# Mutating a minibinder against a bacterial YgiT-type zinc finger protein

The surface this binder covers has two parts: the exposed edge of a β-strand and, beside it, a helical patch rich in nonpolar side chains. It belongs to a bacterial YgiT-type zinc finger domain-containing protein. None of these binders has been made or assayed, so every structure and binding effect is a prediction.

Target sequence: MCMYCKNSTTVNSTTTHVVNYKNCIIVIKNVPCLECDQCGEKYYTDEVAEHLELIVDMAKKLMQEIAVIDYPQVA

Starting binder, 81 residues: SPMLKRVIKRGIEFIMKIEKVKPSELIVKVREISPNVLEANLEFKGRKITLTVEEEVKGKYVYYDHYIDGELMLILITRLN

Backbone model:
Amino acid sequence: MCMYCKNSTTVNSTTTHVVNYKNCIIVIKNVPCLECDQCGEKYYTDEVAEHLELIVDMAKKLMQEIAVIDYPQVA
Amino acid sequence: SPMLKRVIKRGIEFIMKIEKVKPSELIVKVREISPNVLEANLEFKGRKITLTVEEEVKGKYVYYDHYIDGELMLILITRLN
């Protein structure tokens, strides 16, 4: 429910979720969300937020593995 | 690319976690489409999912584009260091 509208007029929508972490960017497309059709605010459900956290955690762990390898000198 | 192999392995693990798939329920076949593109075909519970990961270097950045059944769903962007 939207705090500004006092009305439960939300619609199913999607958004792109972007996270910046150290030297990498994590872009997650087509994330389901609820959008208030009056004020346009977007909200994640608890289930979607949990899934986003899992995706971001796995991506962060992968990026840490890449950073340990480090860059080649001649590149 | 060793890094591309790590990236697609993590992508497979992510799909298993979201779909709640045990290793004993998963048939996965990975093939190299090109030096910078790997394709994983996953079969579980009578379903099929194709995960494709493309590695591309653009300037000082590396992009890992993840396609699920041909649709771009996740992009990991990191700097060359």

The binder's fifth strand pairs with the target's edge through backbone hydrogen bonds, from binder M73, I75, I77 and R79 to target K29, V27, I25 and N23, respectively. The binder's first helix lies across the helical patch, from target H51 to I69. Each mutant is compared with the baseline, the best design so far.

## R10K+L74Y+T78E

This mutant gives a predicted loss. In the baseline, binder R10 forms a salt bridge with target E65, while binder L74 and T78 touch target I28 and M63. The mutations shorten the basic side chain and put a ring and a charge beside nonpolar residues. No reliable complex emerges, and the three effects cannot be separated.

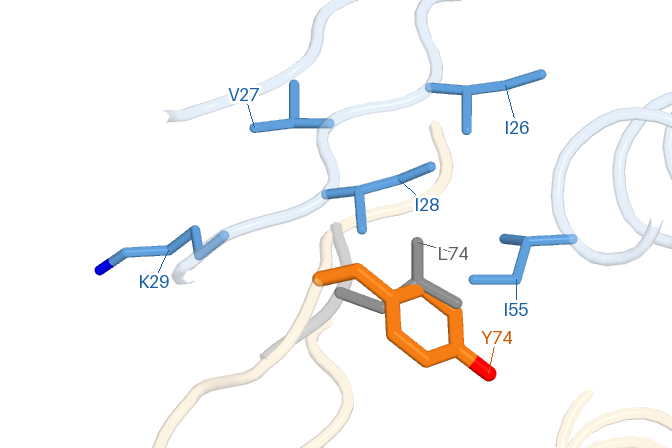
L74Y overlaid on the baseline pose near target I28 and I55, with the old side chain gray, the new one orange and target residues blue. Dashes in these pictures mark polar contacts in a single prediction; the discussion ignores those that don't recur across predictions.

## L76Y

L76Y alone brings a predicted loss. The binder's leucine, midway along the pairing strand, rests against target I26 and M63. The mutant cannot be placed with confidence, which suggests that tyrosine's rigid ring or polar hydroxyl suits this greasy site poorly.

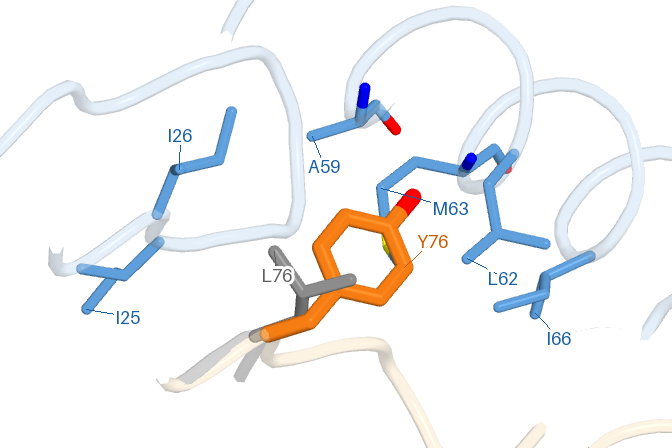
L76Y overlaid on the baseline pose among target I26, A59 and M63.

## M3L+M73D+L74Y

Together these produce a predicted loss. Binder M3 normally touches target I66 and I69, and binder M73 and L74 meet target K29 and I28. The mutant's position is uncertain. Aspartate is a poor strand former and L74Y recurs from an earlier loss, but neither is tested alone.

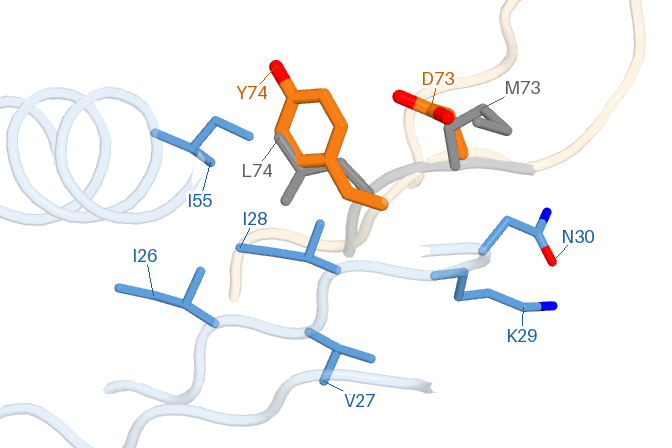
L74Y and M73D overlaid on the baseline pose beside target I28, K29 and N30.

## F14R+I75V+I77V

The result is a predicted loss, with no dependable binding mode. Arginine brings charge to where binder F14 covers target I55 and M58, and the valines trim two strand side chains facing target V27 and I25. Valine generally suits strands, so the charge is the likelier cause, though unproven.

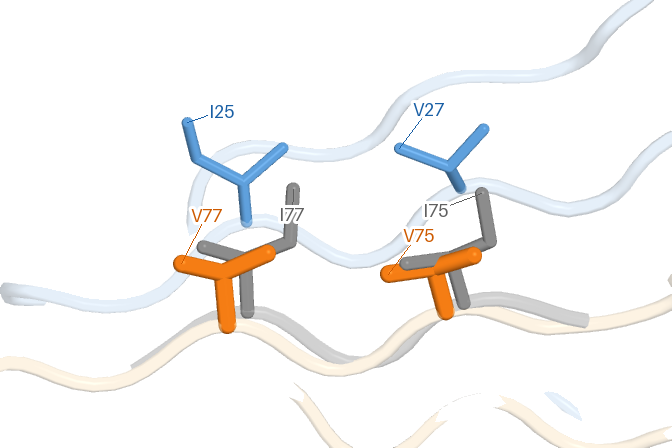
I77V and I75V opposite target I25 and V27.

## T78I

T78I yields a large predicted gain. Near the end of the binder's strand, threonine touches target M63; isoleucine keeps that contact and adds target C24. Both side chains are β-branched, so the benefit probably comes from replacing a hydroxyl with more hydrocarbon at a nonpolar site. Elsewhere, binder F14 gains target L54, and binder M3 loses target I69. This mutant becomes the baseline.

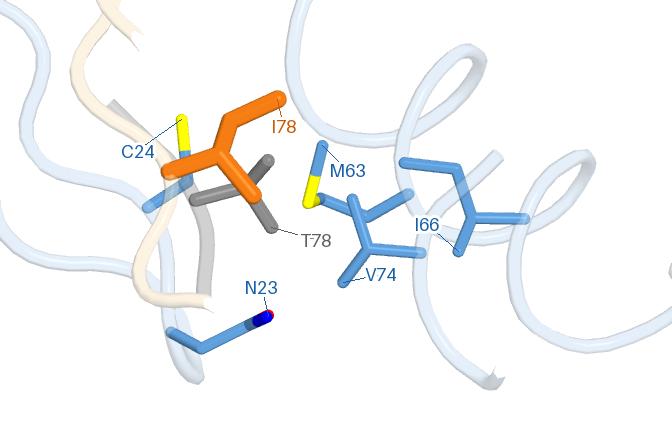
T78I near target C24, M63 and I66.

## L72Y+M73W+L76W

These mutations cause a large predicted loss. Binder L72 and M73 ordinarily meet target K29, and binder L76 lies against target I26. With aromatic rings at all three positions, no convincing complex forms. Crowding along the strand is a plausible reason.

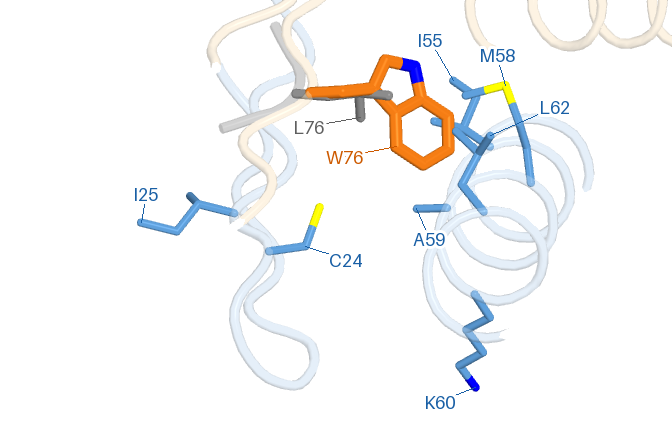
L76W overlaid on the baseline pose near target C24, A59 and L62.

## I77F

Phenylalanine at binder position 77 gives a predicted loss. Like isoleucine, it touches target I25 and hydrogen-bonds to its backbone, and binder L76 even gains target C24. The contacts do not explain this outcome.

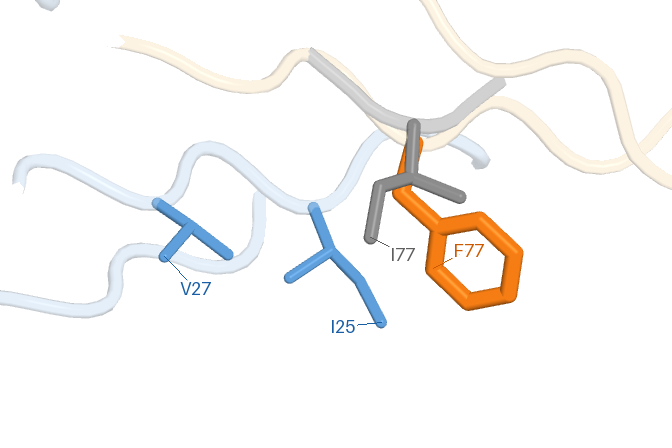
I77F beside target I25 and V27.

## R6K+R10F+F14V

This set of helix mutations earns a predicted gain. Binder F10 gives up the salt bridge to target E65 but keeps target M58 and L62 and adds A59. Binder V14 meets target M58 instead of L54 and I55, and binder K6 settles against target I69, which arginine only grazes.

Binder K17 and I18 also pick up target M58 and I55, while binder V7 leaves target L62. The helix may fit better as a whole, though no single mutation can take the credit. All three enter the baseline.

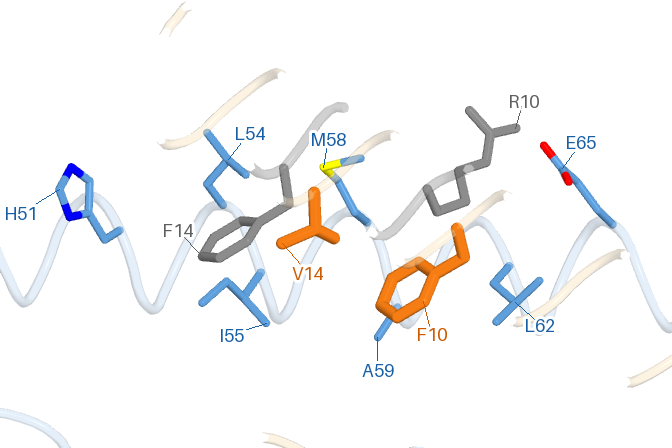
R10F and F14V facing target I55, M58, A59 and L62.

## M3I+E13P+L74M

Predicted binding is essentially unchanged. Binder I3 retains target I66, and binder M74 reaches target I26 as well as I28. Binder E13 only brushes target M58, and its replacement makes no lasting contact. Proline usually strains a helix, so opposing effects could be cancelling. The baseline stays.

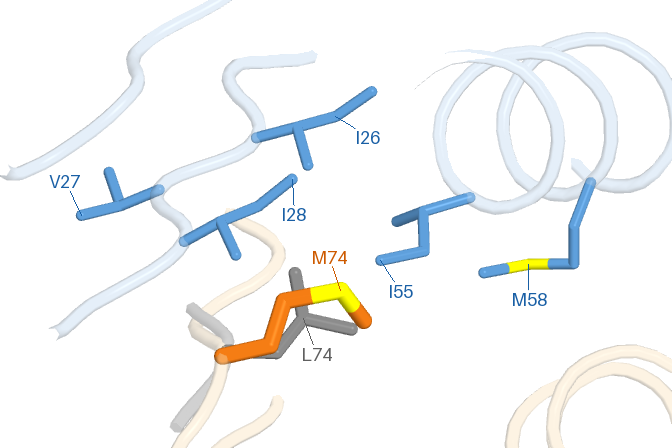
L74M near target I26, I28 and I55.

## K6L+E71K+L74Q

A large predicted loss follows, and the binder has no trustworthy placement. In the baseline, binder K6 touches target I69, binder E71 hydrogen-bonds to target N30, and binder L74 covers target I28. Lysine cannot accept a hydrogen bond as glutamate does, and glutamine puts an amide against hydrocarbon; either could contribute.

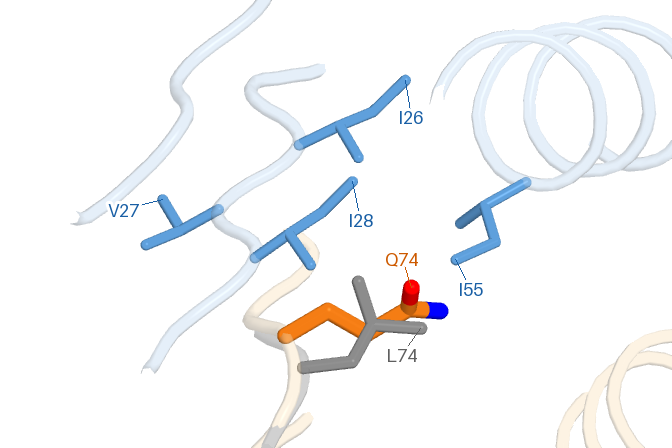
L74Q overlaid on the baseline pose near target I26, I28 and I55.

## V14F+L72W+M73W

This mutant shows a large predicted loss. Binder F14 returns to target L54 and I55 in place of M58, binder W72 adds target V27 to K29, and binder W73 keeps its backbone bond. However, binder K17 and I18 lose target M58 and I55, and the bond from binder E71 to target N30 disappears. The larger side chains may win contacts at their neighbours' expense.

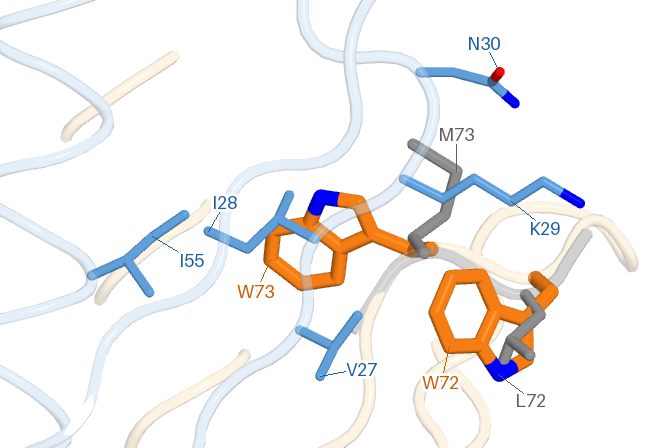
M73W and L72W along target V27, K29 and N30.

## L72Y

On its own, L72Y produces a large predicted loss. Tyrosine lies against target K29 as leucine does, and binder V14 gains target I55, but binder E71 again loses its bond to target N30. A ring here may disturb this end of the strand, which would fit both earlier mutants with an aromatic residue at position 72.

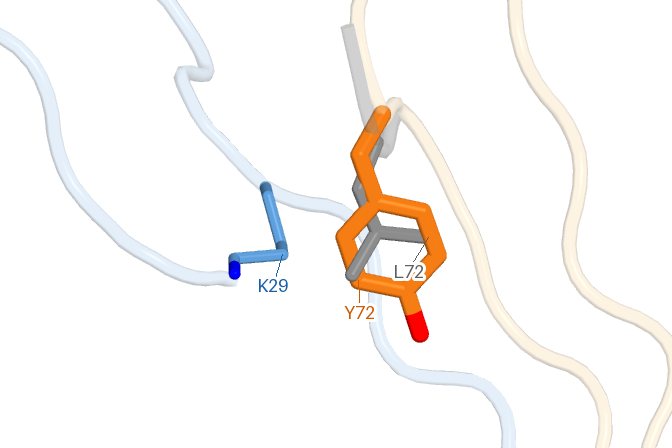
L72Y next to target K29.

## M3F+M73I+L76E

The outcome is a large predicted loss, and the binder sits differently. Binder F3 loses target I66, while binder I73 abandons the backbone bond to target K29 for contact with M58 and K61. Binder position 76 leaves target I26, and its new glutamate lies near the like charge of target E50. The cost of burying that glutamate may drive the shift.

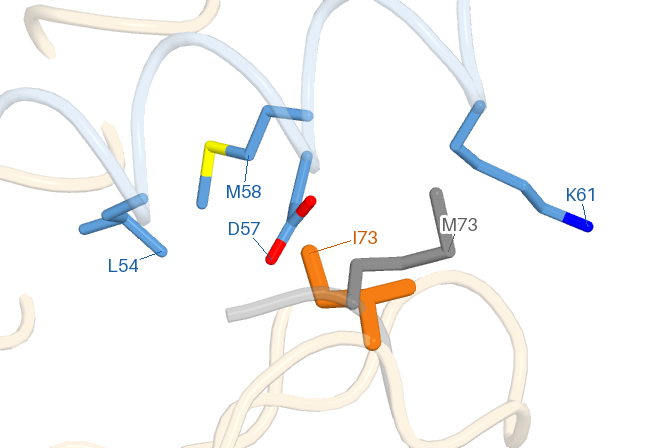
M73I near target M58 and K61, with the old binder overlaid on the new pose.

## K9E+K45R+I78F

There is no appreciable predicted change. Binder positions 9, in the helix, and 45, in a loop, make no sustained target contact before or after. Binder F78 keeps target C24 and M63 and adds I66, while binder M3 and L80 reach target Y71. The broader contact brings no net benefit in this combination, and the baseline stands.

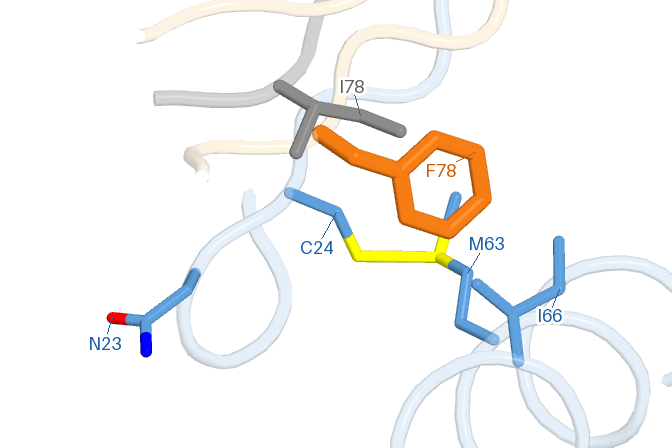
I78F among target C24, M63 and I66.

## F10R+V57W+I78F

This combination delivers a predicted gain. Binder R10 gives up target A59 and recovers the salt bridge to E65, despite approaching the positive charge of target K61. Binder F78 extends beyond target C24 and M63 to L62 and I66. Binder position 57, in the third strand, stays clear of the target.

Binder M3 and V7 gain target L62, and binder L76 gains target A59, although binder K17 loses target M58 and binder R79 its backbone bond. Since I78F also appears in a neutral mutant, and R10F in an improved one, their value may depend on context. All three mutations are kept.

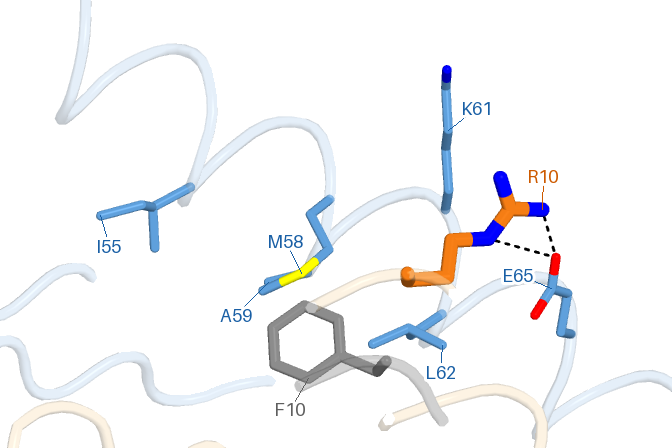
F10R facing target M58, K61, L62 and E65.

## I75D

I75D leads to a large predicted loss. Binder I75 pairs with the backbone of target V27, whereas the mutant finds no reliable arrangement. Aspartate has the same backbone groups, so its charge beside a valine, or its weak preference for strands, is probably responsible.

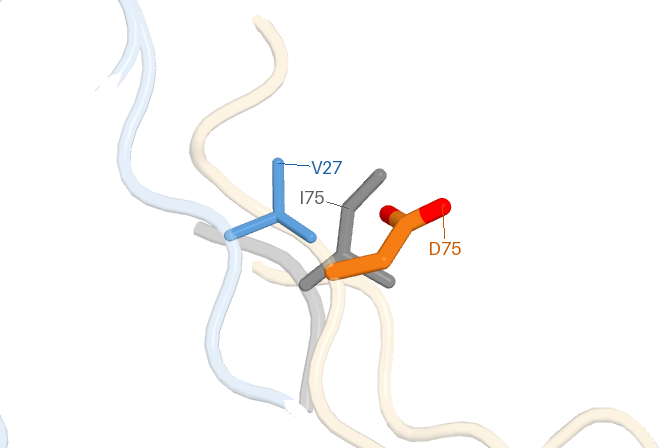
I75D overlaid on the baseline pose opposite target V27.

## R6K+F14V+V57W+T78F

The best design overall differs from the start by these mutations, with binder R10 back in place. It shows a large predicted gain over the start. Its interface is confidently modelled, and in this final model binder R79 does bond to the backbone of target N23.

Final sequence: SPMLKKVIKRGIEVIMKIEKVKPSELIVKVREISPNVLEANLEFKGRKITLTVEEEWKGKYVYYDHYIDGELMLILIFRLN

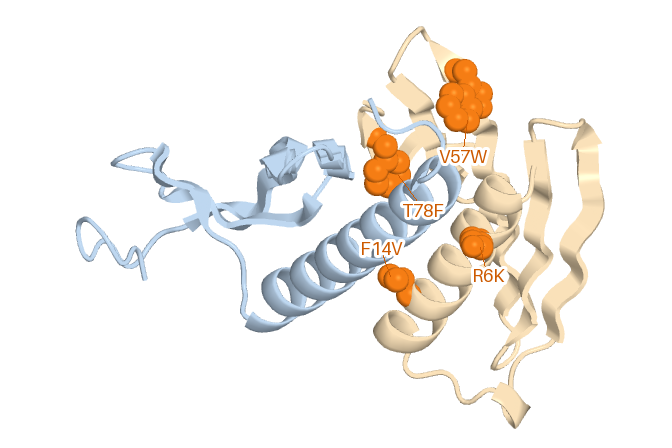
The final complex, with the target pale blue, the binder pale orange and side chains that differ from the start as orange spheres.

## What this target wants from a binder

The predictions favor a binder strand that pairs with the target's edge through positions 73, 75, 77 and 79. The clearest gain comes from a hydrophobic residue at binder position 78, isoleucine or phenylalanine, against target C24 and M63. The rest of the strand does best with moderate nonpolar side chains: leucine at 72 and 76, methionine at 73, leucine or methionine at 74, and isoleucine at 75 and 77. Binder E71 adds a hydrogen bond to target N30.

On the binder's helix, the favored designs cover the patch with nonpolar residues at 3, 7, 14 and 18. Position 10 accepts arginine or phenylalanine, both of which reach target M58 and L62.

The predictions argue against tyrosine at binder positions 72 and 76, phenylalanine at 77 and aspartate at 75. Added charge or polarity at 14, 73, 74 and 78, and charge at 76, also look unfavorable, although that evidence comes only from combined mutations.